# Reshaping a nanobody against flavoredoxin

Our target was flavoredoxin, a bacterial protein from Eubacteriales, and the sequence used may represent a single domain of it.

Target sequence: MNQLDYTDKMDLVTRQLGNGGVFLNTGSLDAPNTMTIGWGSVGVYWGKPVFVVMVRYSRHSFKAINEMKNFTVSIPLHDMKKELGYCGTRTGREGNKFAACGLTAEAAQSVTAPIVGECELHYECKVIAKQSMEPTLVCPDILQRYYGDGDFHTYFYGEIVNCYEK

Starting nanobody: QVQLQESGGGLVQAGGSLRLSCAASGNIRSFAFMGWYRQAPGKEREFVAGIFDDDDTFYADSVKGRFTISRDNAKNTVYLQMNSLKPEDTAVYYCAVLETLGGFDFDYFDYWGQGTQVTVSS

Computed backbone of the complex, before any changes:
Amino acid sequence: MNQLDYTDKMDLVTRQLGNGGVFLNTGSLDAPNTMTIGWGSVGVYWGKPVFVVMVRYSRHSFKAINEMKNFTVSIPLHDMKKELGYCGTRTGREGNKFAACGLTAEAAQSVTAPIVGECELHYECKVIAKQSMEPTLVCPDILQRYYGDGDFHTYFYGEIVNCYEK
Amino acid sequence: QVQLQESGGGLVQAGGSLRLSCAASGNIRSFAFMGWYRQAPGKEREFVAGIFDDDDTFYADSVKGRFTISRDNAKNTVYLQMNSLKPEDTAVYYCAVLETLGGFDFDYFDYWGQGTQVTVSS
């Protein structure tokens, strides 16, 4: 395991978000949950390193983040399109996607949310703020394209408390 | 701009087979991902199968081993071969296309087809 500064691999994070996504992990090692996200950012907010993730109200992870106030982001640095595709789809029922995809839940170092053992790069985050979307402030093309059904994202601002490569 | 046309649906007995096609037309530049979804009456739409531009595939658990997704790049067509059909497979089947992975939110595709009915009798 190689400890990283939050800036060391930001380019890989951004590329992977735009190329099939990354895993957003919530819950605990005993009750793990994951979903694929394709939108987010790493930056500085309130003088802290922050990973911003977006989660739709309808997603299972929305409730988990709100209750647990922490999450991890696991970034594959090799081809995991199949697992990302599965964990990004709505299958019509809730369940442990780790088991369904053959993913290994591993304990995080600093938070209760697990990590994806098959991924190389991990960010461990504590939620320090969240923000609902205001529809009148969003470009009409974006509203129509992604929010026609009213299922808006909430932004979760996660202070990065640990970052490492395995 | 891009139009998707499904075909190949119909009525089939349990244990039978069908092959669905989704032909893409219009100004197609590329597509990063194509998928099949289905919706039975009174149920939410659910994922069935998907194929990436490098031909990597994945399937919902309920169809794995019975359904095969494939594509023919020369014809801009995606297929869903459905074998060992069960009454539970009865639904309207939709194809969907995502042009780039930067818009990757599987339920929010760039284009959707009109759907084709599949009915599996017992």

The site combined glycine-rich patches with charged side chains. Numbering ran sequentially along each chain, without an antibody scheme. All structures and effects here came from prediction, and real binding may differ.

At the outset, the binder's CDR2 lay against target Lys81 and the helix carrying Gly85, Tyr86 and Thr89. CDR3 set hydrophobic residues near target Gly20, Thr36 and Gly88, and aspartates opposite target Arg56, Arg59, Arg90 and Arg145. Each mutant of the binder was built on, and compared with, the best design so far, which we called the reference.

## 1. Phe104 to Trp

We began in CDR3, where Phe104 rested on target Gly20 and Thr36, and changed it to Trp. The mutation was predicted to stabilize the complex, and this mutant became the reference.

The indole only grazed target Gly38, Trp39 and Thr89, so its own contacts hardly explained the gain. The loop may have settled better, since binder Gly103 gained a backbone hydrogen bond to target Trp39.

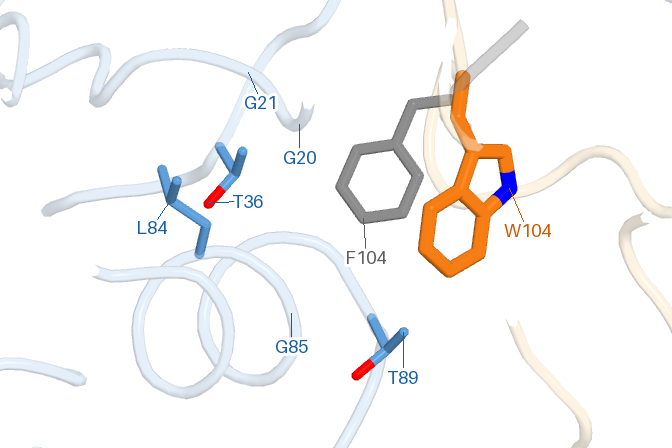
Phe104 to Trp, with the old side chain in gray, the new one in orange and target residues including Gly20, Thr36 and Thr89 in blue. The close-ups each come from a single predicted structure, whose polar contacts are dashed; the description keeps to bonds found in a majority of the models.

## 2. Asp53 to Glu, Asp54 to Asn, Asp107 to Thr

Asp53 and Asp54 in CDR2 formed salt bridges with target Lys81, while Asp107 in CDR3 paired with target Arg56, Arg59 and Arg90. With all three replaced, predicted binding was weaker.

Glu53 found no stable partner, Asn54 barely reached the target, and Thr107 hydrogen-bonded to Arg56. Losing charge pairs probably hurt, though no single mutation could be blamed.

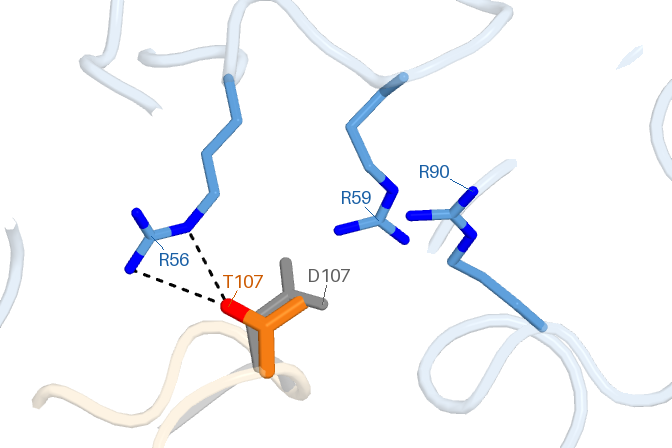
Asp107 to Thr beside target Arg56, Arg59 and Arg90.

## 3. Asp56 to Gly, Leu101 to Tyr, Asp107 to Val

Binder Asp56 brushed target Lys82, Leu101 lightly touched target Gly18, Gly20 and Lys81, and Asp107 held its arginines. The calculation disfavored this combination.

Tyr101 packed against target Asn19, Gly20 and Lys81, but Gly56 made no lasting contact and Val107 scarcely met target Arg59. Stripping a carboxylate from a basic patch plausibly outweighed the added packing.

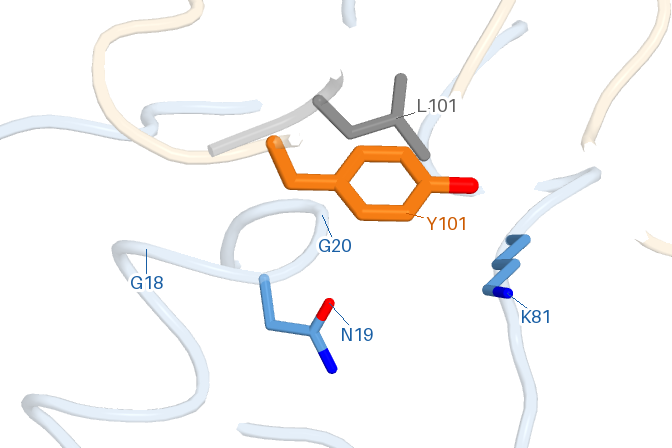
Leu101 to Tyr near target Gly18, Asn19, Gly20 and Lys81.

## 4. Phe58 to Ile

In CDR2, Phe58 lay across target Gly85, Tyr86, Thr89 and Thr91. With Ile there, the modelled interaction got stronger, giving us a new reference.

Ile58 sat against target Lys82 and Gly85, and binder Asp56 took up a salt bridge with target Lys81 as Asp53 lost its own. The smaller branched side chain perhaps let CDR2 fit the helix better.

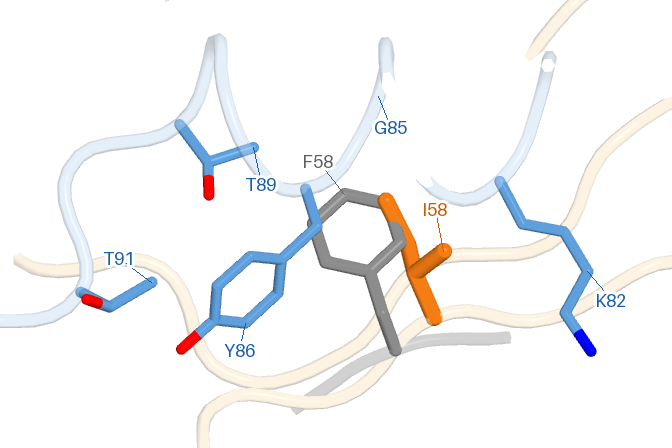
Phe58 to Ile alongside target Lys82, Gly85, Tyr86 and Thr89.

## 5. Tyr108 to Trp

Tyr108 in CDR3 leaned on target Tyr146. Enlarging it to Trp was predicted to destabilize the complex.

Trp108 packed on target Arg145 and Tyr146 and hydrogen-bonded to the Arg145 backbone. However, the binder's framework lost the hydrogen bond from Phe47 to target Arg90 and the salt bridge from Asp61 to target Arg93, although Glu44 picked up the latter. The local gain seemed to carry a distant cost.

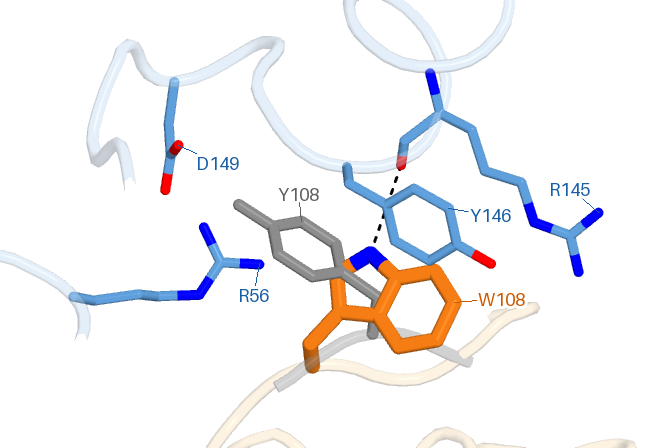
Tyr108 to Trp beside target Arg145 and Tyr146.

## 6. Ile58 to Asp, Asp107 to Asn, Tyr108 to Phe

Ile58 packed on target Lys82 and Gly85, Asp107 bridged the target's arginine cluster, and Tyr108 contacted target Tyr146. Changing them together made predicted binding much weaker.

The binder shifted. Asp58 paired with target Arg90 and Phe108 lay on Arg145 and Tyr146, but Asn107 had no steady contact. The new salt bridge apparently could not repay the lost packing and charge pairing.

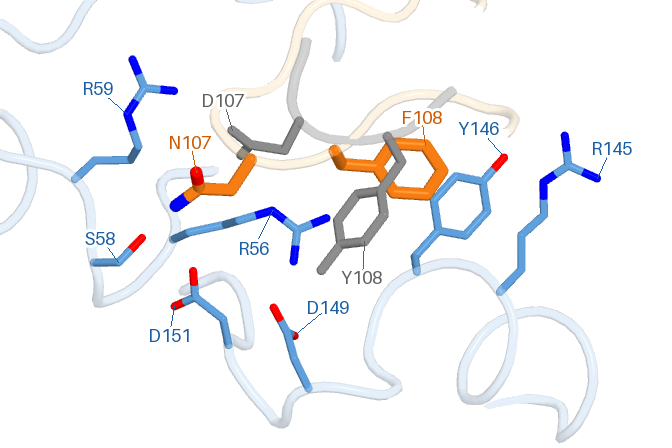
Tyr108 to Phe and Asp107 to Asn near target Arg56, Arg59, Arg145 and Tyr146.

## 7. Asp56 to Gln, Gly103 to Pro, Tyr108 to Asn

Binder Asp56 paired with target Lys81 but sat near the like-charged Asp79. Gly103 hydrogen-bonded through its backbone to target Trp39, and Tyr108 touched target Tyr146. This mutant was favored by the calculation, and all three mutations entered the reference.

In a shifted pose, Gln56 hydrogen-bonded to Asp79, Pro103 packed on target Gly38 and Trp39, and Asn108 stayed against Tyr146 while making a backbone hydrogen bond to target Arg145. Relieved repulsion and a stiffer loop were both plausible reasons, but the credit could not be divided.

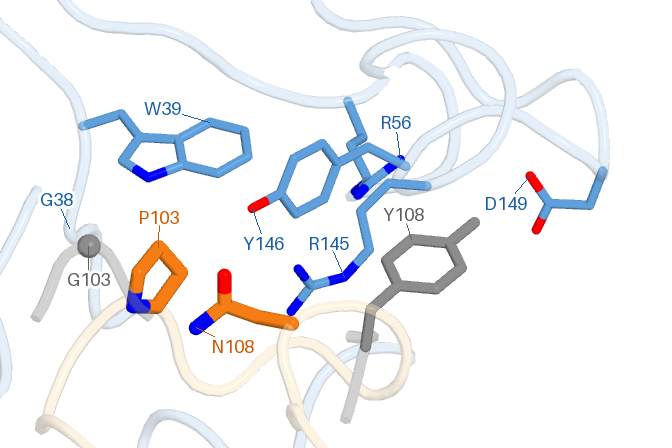
Tyr108 to Asn and Gly103 to Pro with target Gly38, Trp39, Arg145 and Tyr146.

## 8. Gln56 to Asp, Trp104 to Phe, Asp107 to Gly

Gln56 bonded to target Asp79. Trp104 now covered target Thr36, Leu84, Gly85, Gly88 and Thr89 and hydrogen-bonded to the Gly20 backbone, while Asp107 engaged target Arg56, Arg145 and Tyr146. The modelled interaction got weaker when these were replaced.

Binder Asp56 recovered its bridge to target Lys81, but Phe104 covered less surface and lacked the indole's hydrogen bond, and Gly107 offered target Arg56 only a backbone bond. Either loss could have contributed.

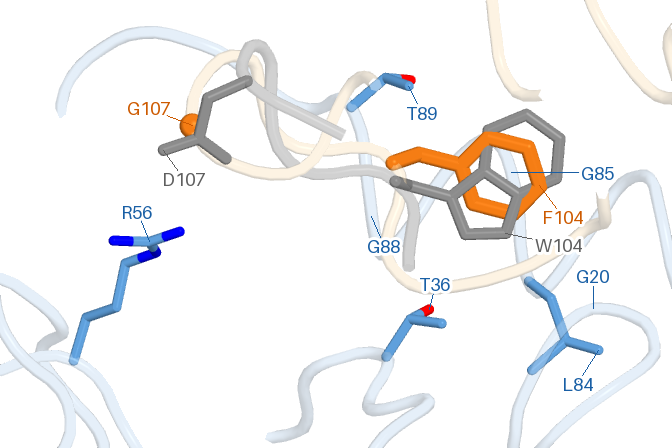
Trp104 to Phe and Asp107 to Gly among target Gly20, Arg56, Leu84 and Gly88.

## 9. Tyr59 to Thr, Gly102 to Ser, Trp104 to Val

Binder Tyr59 and Gly102 just brushed target Tyr86 and Gly20, respectively, whereas Trp104 lay against the target helix. Together the mutations were predicted to destabilize the complex.

The pose moved. Thr59 remained peripheral, Ser102 bonded to the backbone of target Gly18, and Val104 packed only on Gly20. Valine was probably too short to span the site, though the other mutations may have mattered.

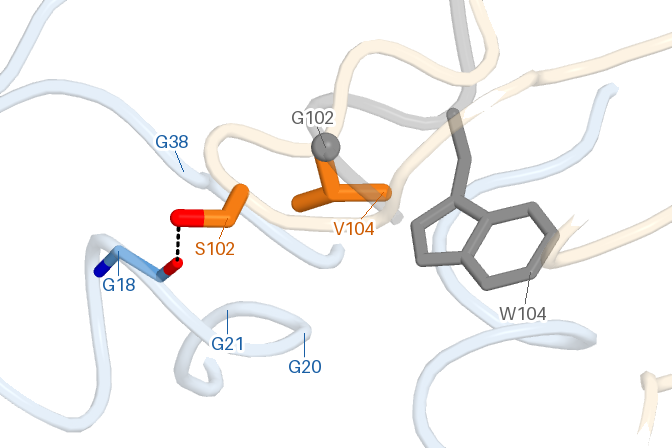
Trp104 to Val and Gly102 to Ser near target Gly18, Gly20 and Gly38, with the old binder superimposed on the new pose.

## 10. Gly102 to Ala

Here we saw a single methyl group added to Gly102, which made only glancing contact with target Gly20. Predicted binding was weaker.

Ala102 packed on target Gly18, but binder Pro103 lost target Gly38 and Asp107 lost its backbone bond to target Arg145. This turn may have needed glycine's small size or backbone freedom.

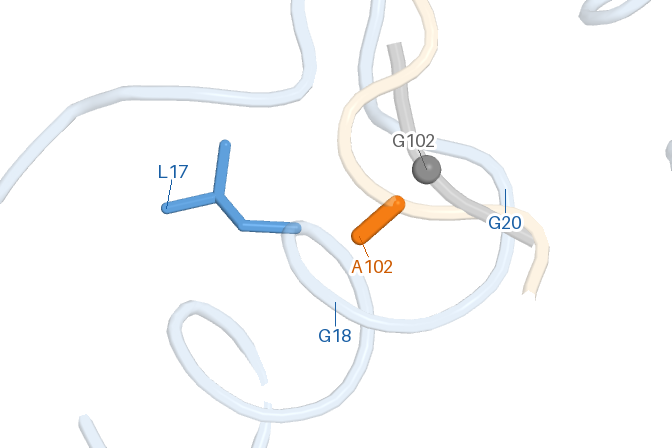
Gly102 to Ala beside target Leu17, Gly18 and Gly20.

## 11. Gly102 to Leu

The same glycine, at the edge of target Gly20, was changed to Leu. The calculation strongly disfavored it.

Leu102 also met target Gly18, but the binder shifted, separating Pro103 from target Gly38 and Phe52 from target Lys82. A greater penalty for a larger side chain suggested crowding.

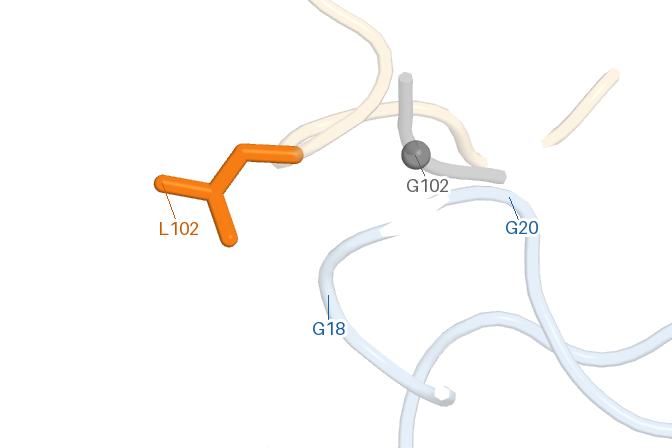
Gly102 to Leu next to target Gly18 and Gly20.

## 12. Trp104 to Met

Trp104 reached from target Gly20 and Thr36 across to the helix bearing Leu84 and Thr89. With Met in its place, the modelled interaction got much weaker.

Met104 packed only on target Gly85, and binder Asp105 lost its salt bridge to target Arg56. Hydrophobicity alone seemed insufficient: a broad, flat ring could cover the exposed glycines and donate a hydrogen bond, as a thin, flexible chain could not.

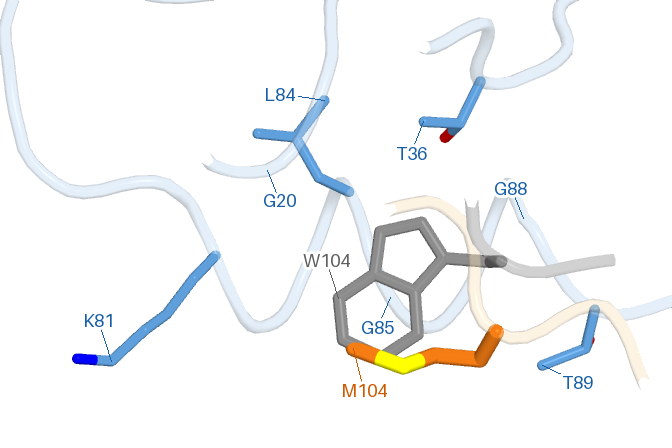
Trp104 to Met among target Gly20, Thr36, Leu84, Gly85 and Thr89.

## 13. Pro103 to Val

Pro103 nestled against target Gly38 and Trp39. Its replacement by Val was disfavored by the calculation.

Val103 barely touched Trp39, and binder Trp104 lost contact with target Thr89. Proline's ring probably supplied both a close fit and a backbone shape that positioned its neighbor.

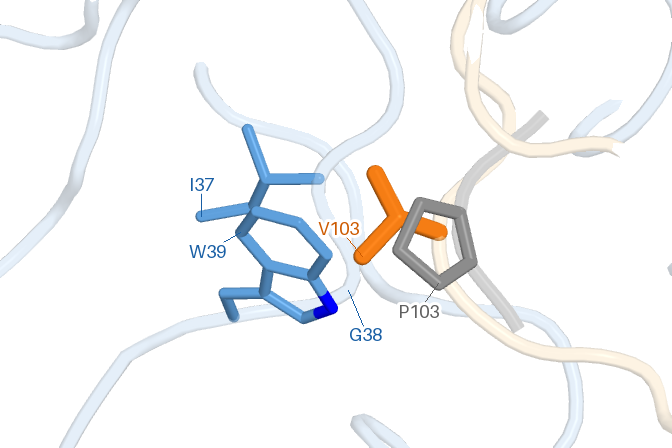
Pro103 to Val beside target Ile37, Gly38 and Trp39.

## 14. Phe52 to Tyr, Thr100 to Ile, Asp105 to Glu

Phe52 packed on target Lys81 and Lys82, Thr100 skimmed target Gly18, and Asp105 bridged target Arg56 and Arg59. For this mutant, predicted binding was far weaker.

No reliable binding arrangement emerged, so contacts could not tell us which mutation was responsible.

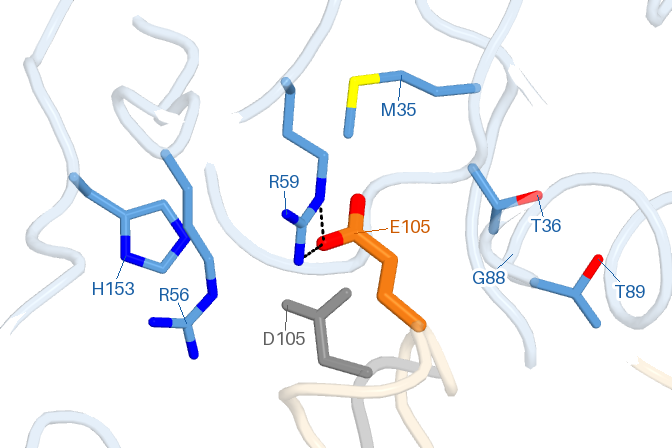
Asp105 to Glu with target residues including Arg56 and Arg59.

## 15. Asp110 to His

Late in CDR3, Asp110 formed a salt bridge with target Arg145. His at this position was predicted to destabilize the complex substantially.

His110 still packed against and hydrogen-bonded to Arg145, but the pose shifted, and binder Leu101 and Pro103 lost target Asn19 and Gly38, respectively. The negative charge had probably anchored this end of the loop.

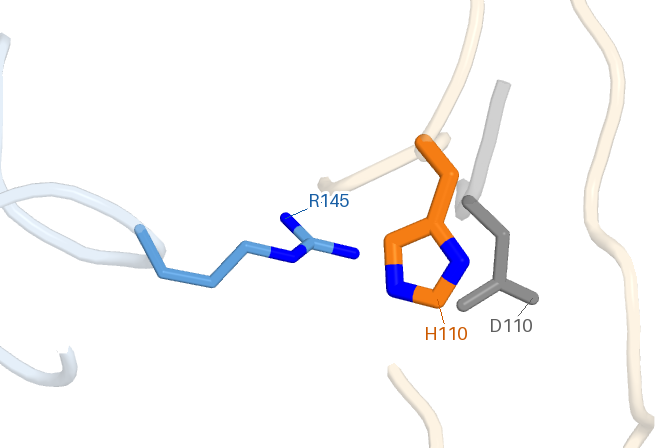
Asp110 to His opposite target Arg145.

## 16. Pro103 to Tyr

Pro103, seated on target Gly38 and Trp39, was exchanged for an aromatic residue. The modelled interaction got weaker.

Despite its size, Tyr103 only grazed those residues. The binder moved, and Asp107 let go of target Arg145 and Tyr146. As with Val, the loop may have missed proline's constraint.

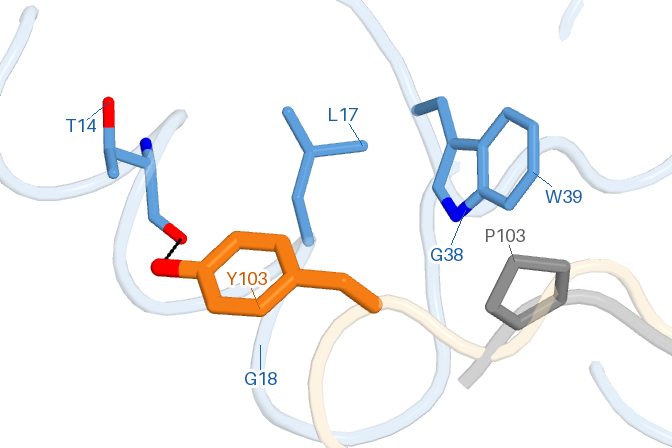
Pro103 to Tyr near target Gly18, Gly38 and Trp39, with the old binder superimposed on the new pose.

## 17. Asn108 to Asp

Asn108 packed on target Tyr146 and made a backbone hydrogen bond to target Arg145. Swapping its amide for a carboxylate was heavily disfavored by the calculation.

Asp108 kept both contacts and gained a salt bridge to target Arg56. Binder Asp107, however, lost Arg56 and Tyr146 and ended up near target Asp149. The adjacent acids apparently competed for the arginine, pushing one toward a like charge.

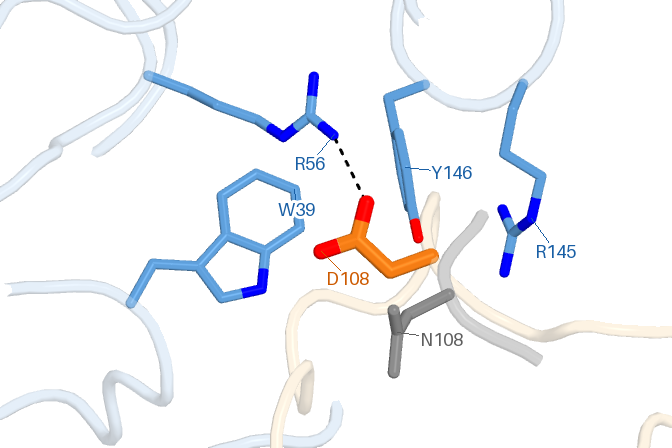
Asn108 to Asp with target Arg56, Arg145 and Tyr146.

## 18. Leu101 to Asn, Pro103 to Asp, Asn108 to Met

Leu101 lay on target Asn19, Gly20 and Lys81, Pro103 on Gly38 and Trp39, and Asn108 against Arg145 and Tyr146. Predicted binding became much weaker with these three mutations.

In a displaced pose, Asn101 made backbone hydrogen bonds to target Gly18 and Trp39, Asp103 paired with target Arg56, and Met108 packed on Arg56 and Asp149. Binder Trp104 lost target Gly85, and Asp61 lost target Tyr86 and Arg90. The new contacts seemingly did not compensate.

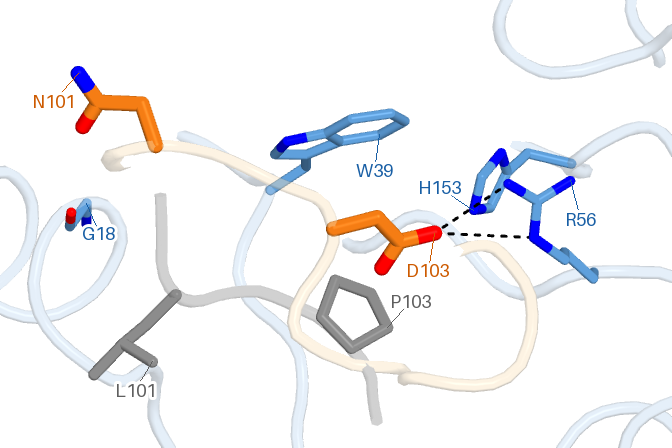
Leu101 to Asn and Pro103 to Asp near target Gly18, Trp39 and Arg56, with the old binder superimposed on the new pose.

## What the predictions favored

The best design was mutant 7, which carried Asp56 to Gln, Phe58 to Ile, Gly103 to Pro, Phe104 to Trp and Tyr108 to Asn. Its predicted binding was far stronger than that of the starting nanobody, and its interface was modelled with confidence.

Final nanobody: QVQLQESGGGLVQAGGSLRLSCAASGNIRSFAFMGWYRQAPGKEREFVAGIFDDDQTIYADSVKGRFTISRDNAKNTVYLQMNSLKPEDTAVYYCAVLETLGPWDFDNFDYWGQGTQVTVSS

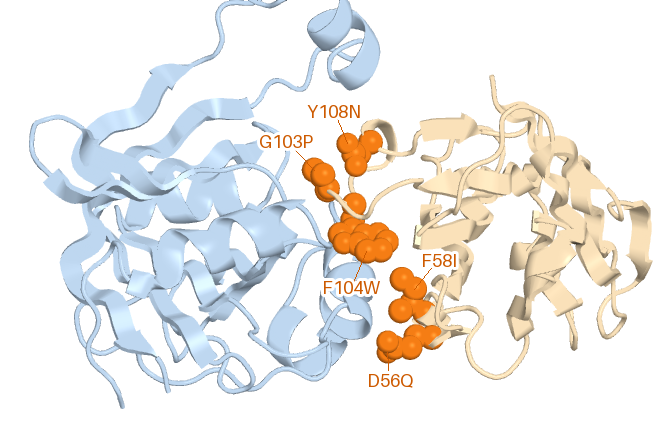
The final complex, with the target in pale blue, the binder in pale orange and side chains that differ from the start as orange spheres.

At the center, the predictions favored Gly102, Pro103 and Trp104 in the binder: a residue without a side chain, a compact ring against target Gly38 and Trp39, and an indole spanning target Gly20, Thr36 and the helix.

Around that core they favored well-placed acids. Asp110 paired with target Arg145, and Asp105 and Asp107 served the patch around target Arg56, although those two were only changed alongside other residues. Neutral Asn suited position 108. Along the helix, Ile58 was preferred to Phe, with Phe52 on the target's lysines, Gln56 facing target Asp79, and framework Asp61 holding target Tyr86 and Arg90.

The calculations argued against adding a side chain at 102, replacing Pro103, shrinking Trp104, removing the charge at 110 or crowding another acid into 108. A new contact was a poor bargain whenever it unseated the established ones.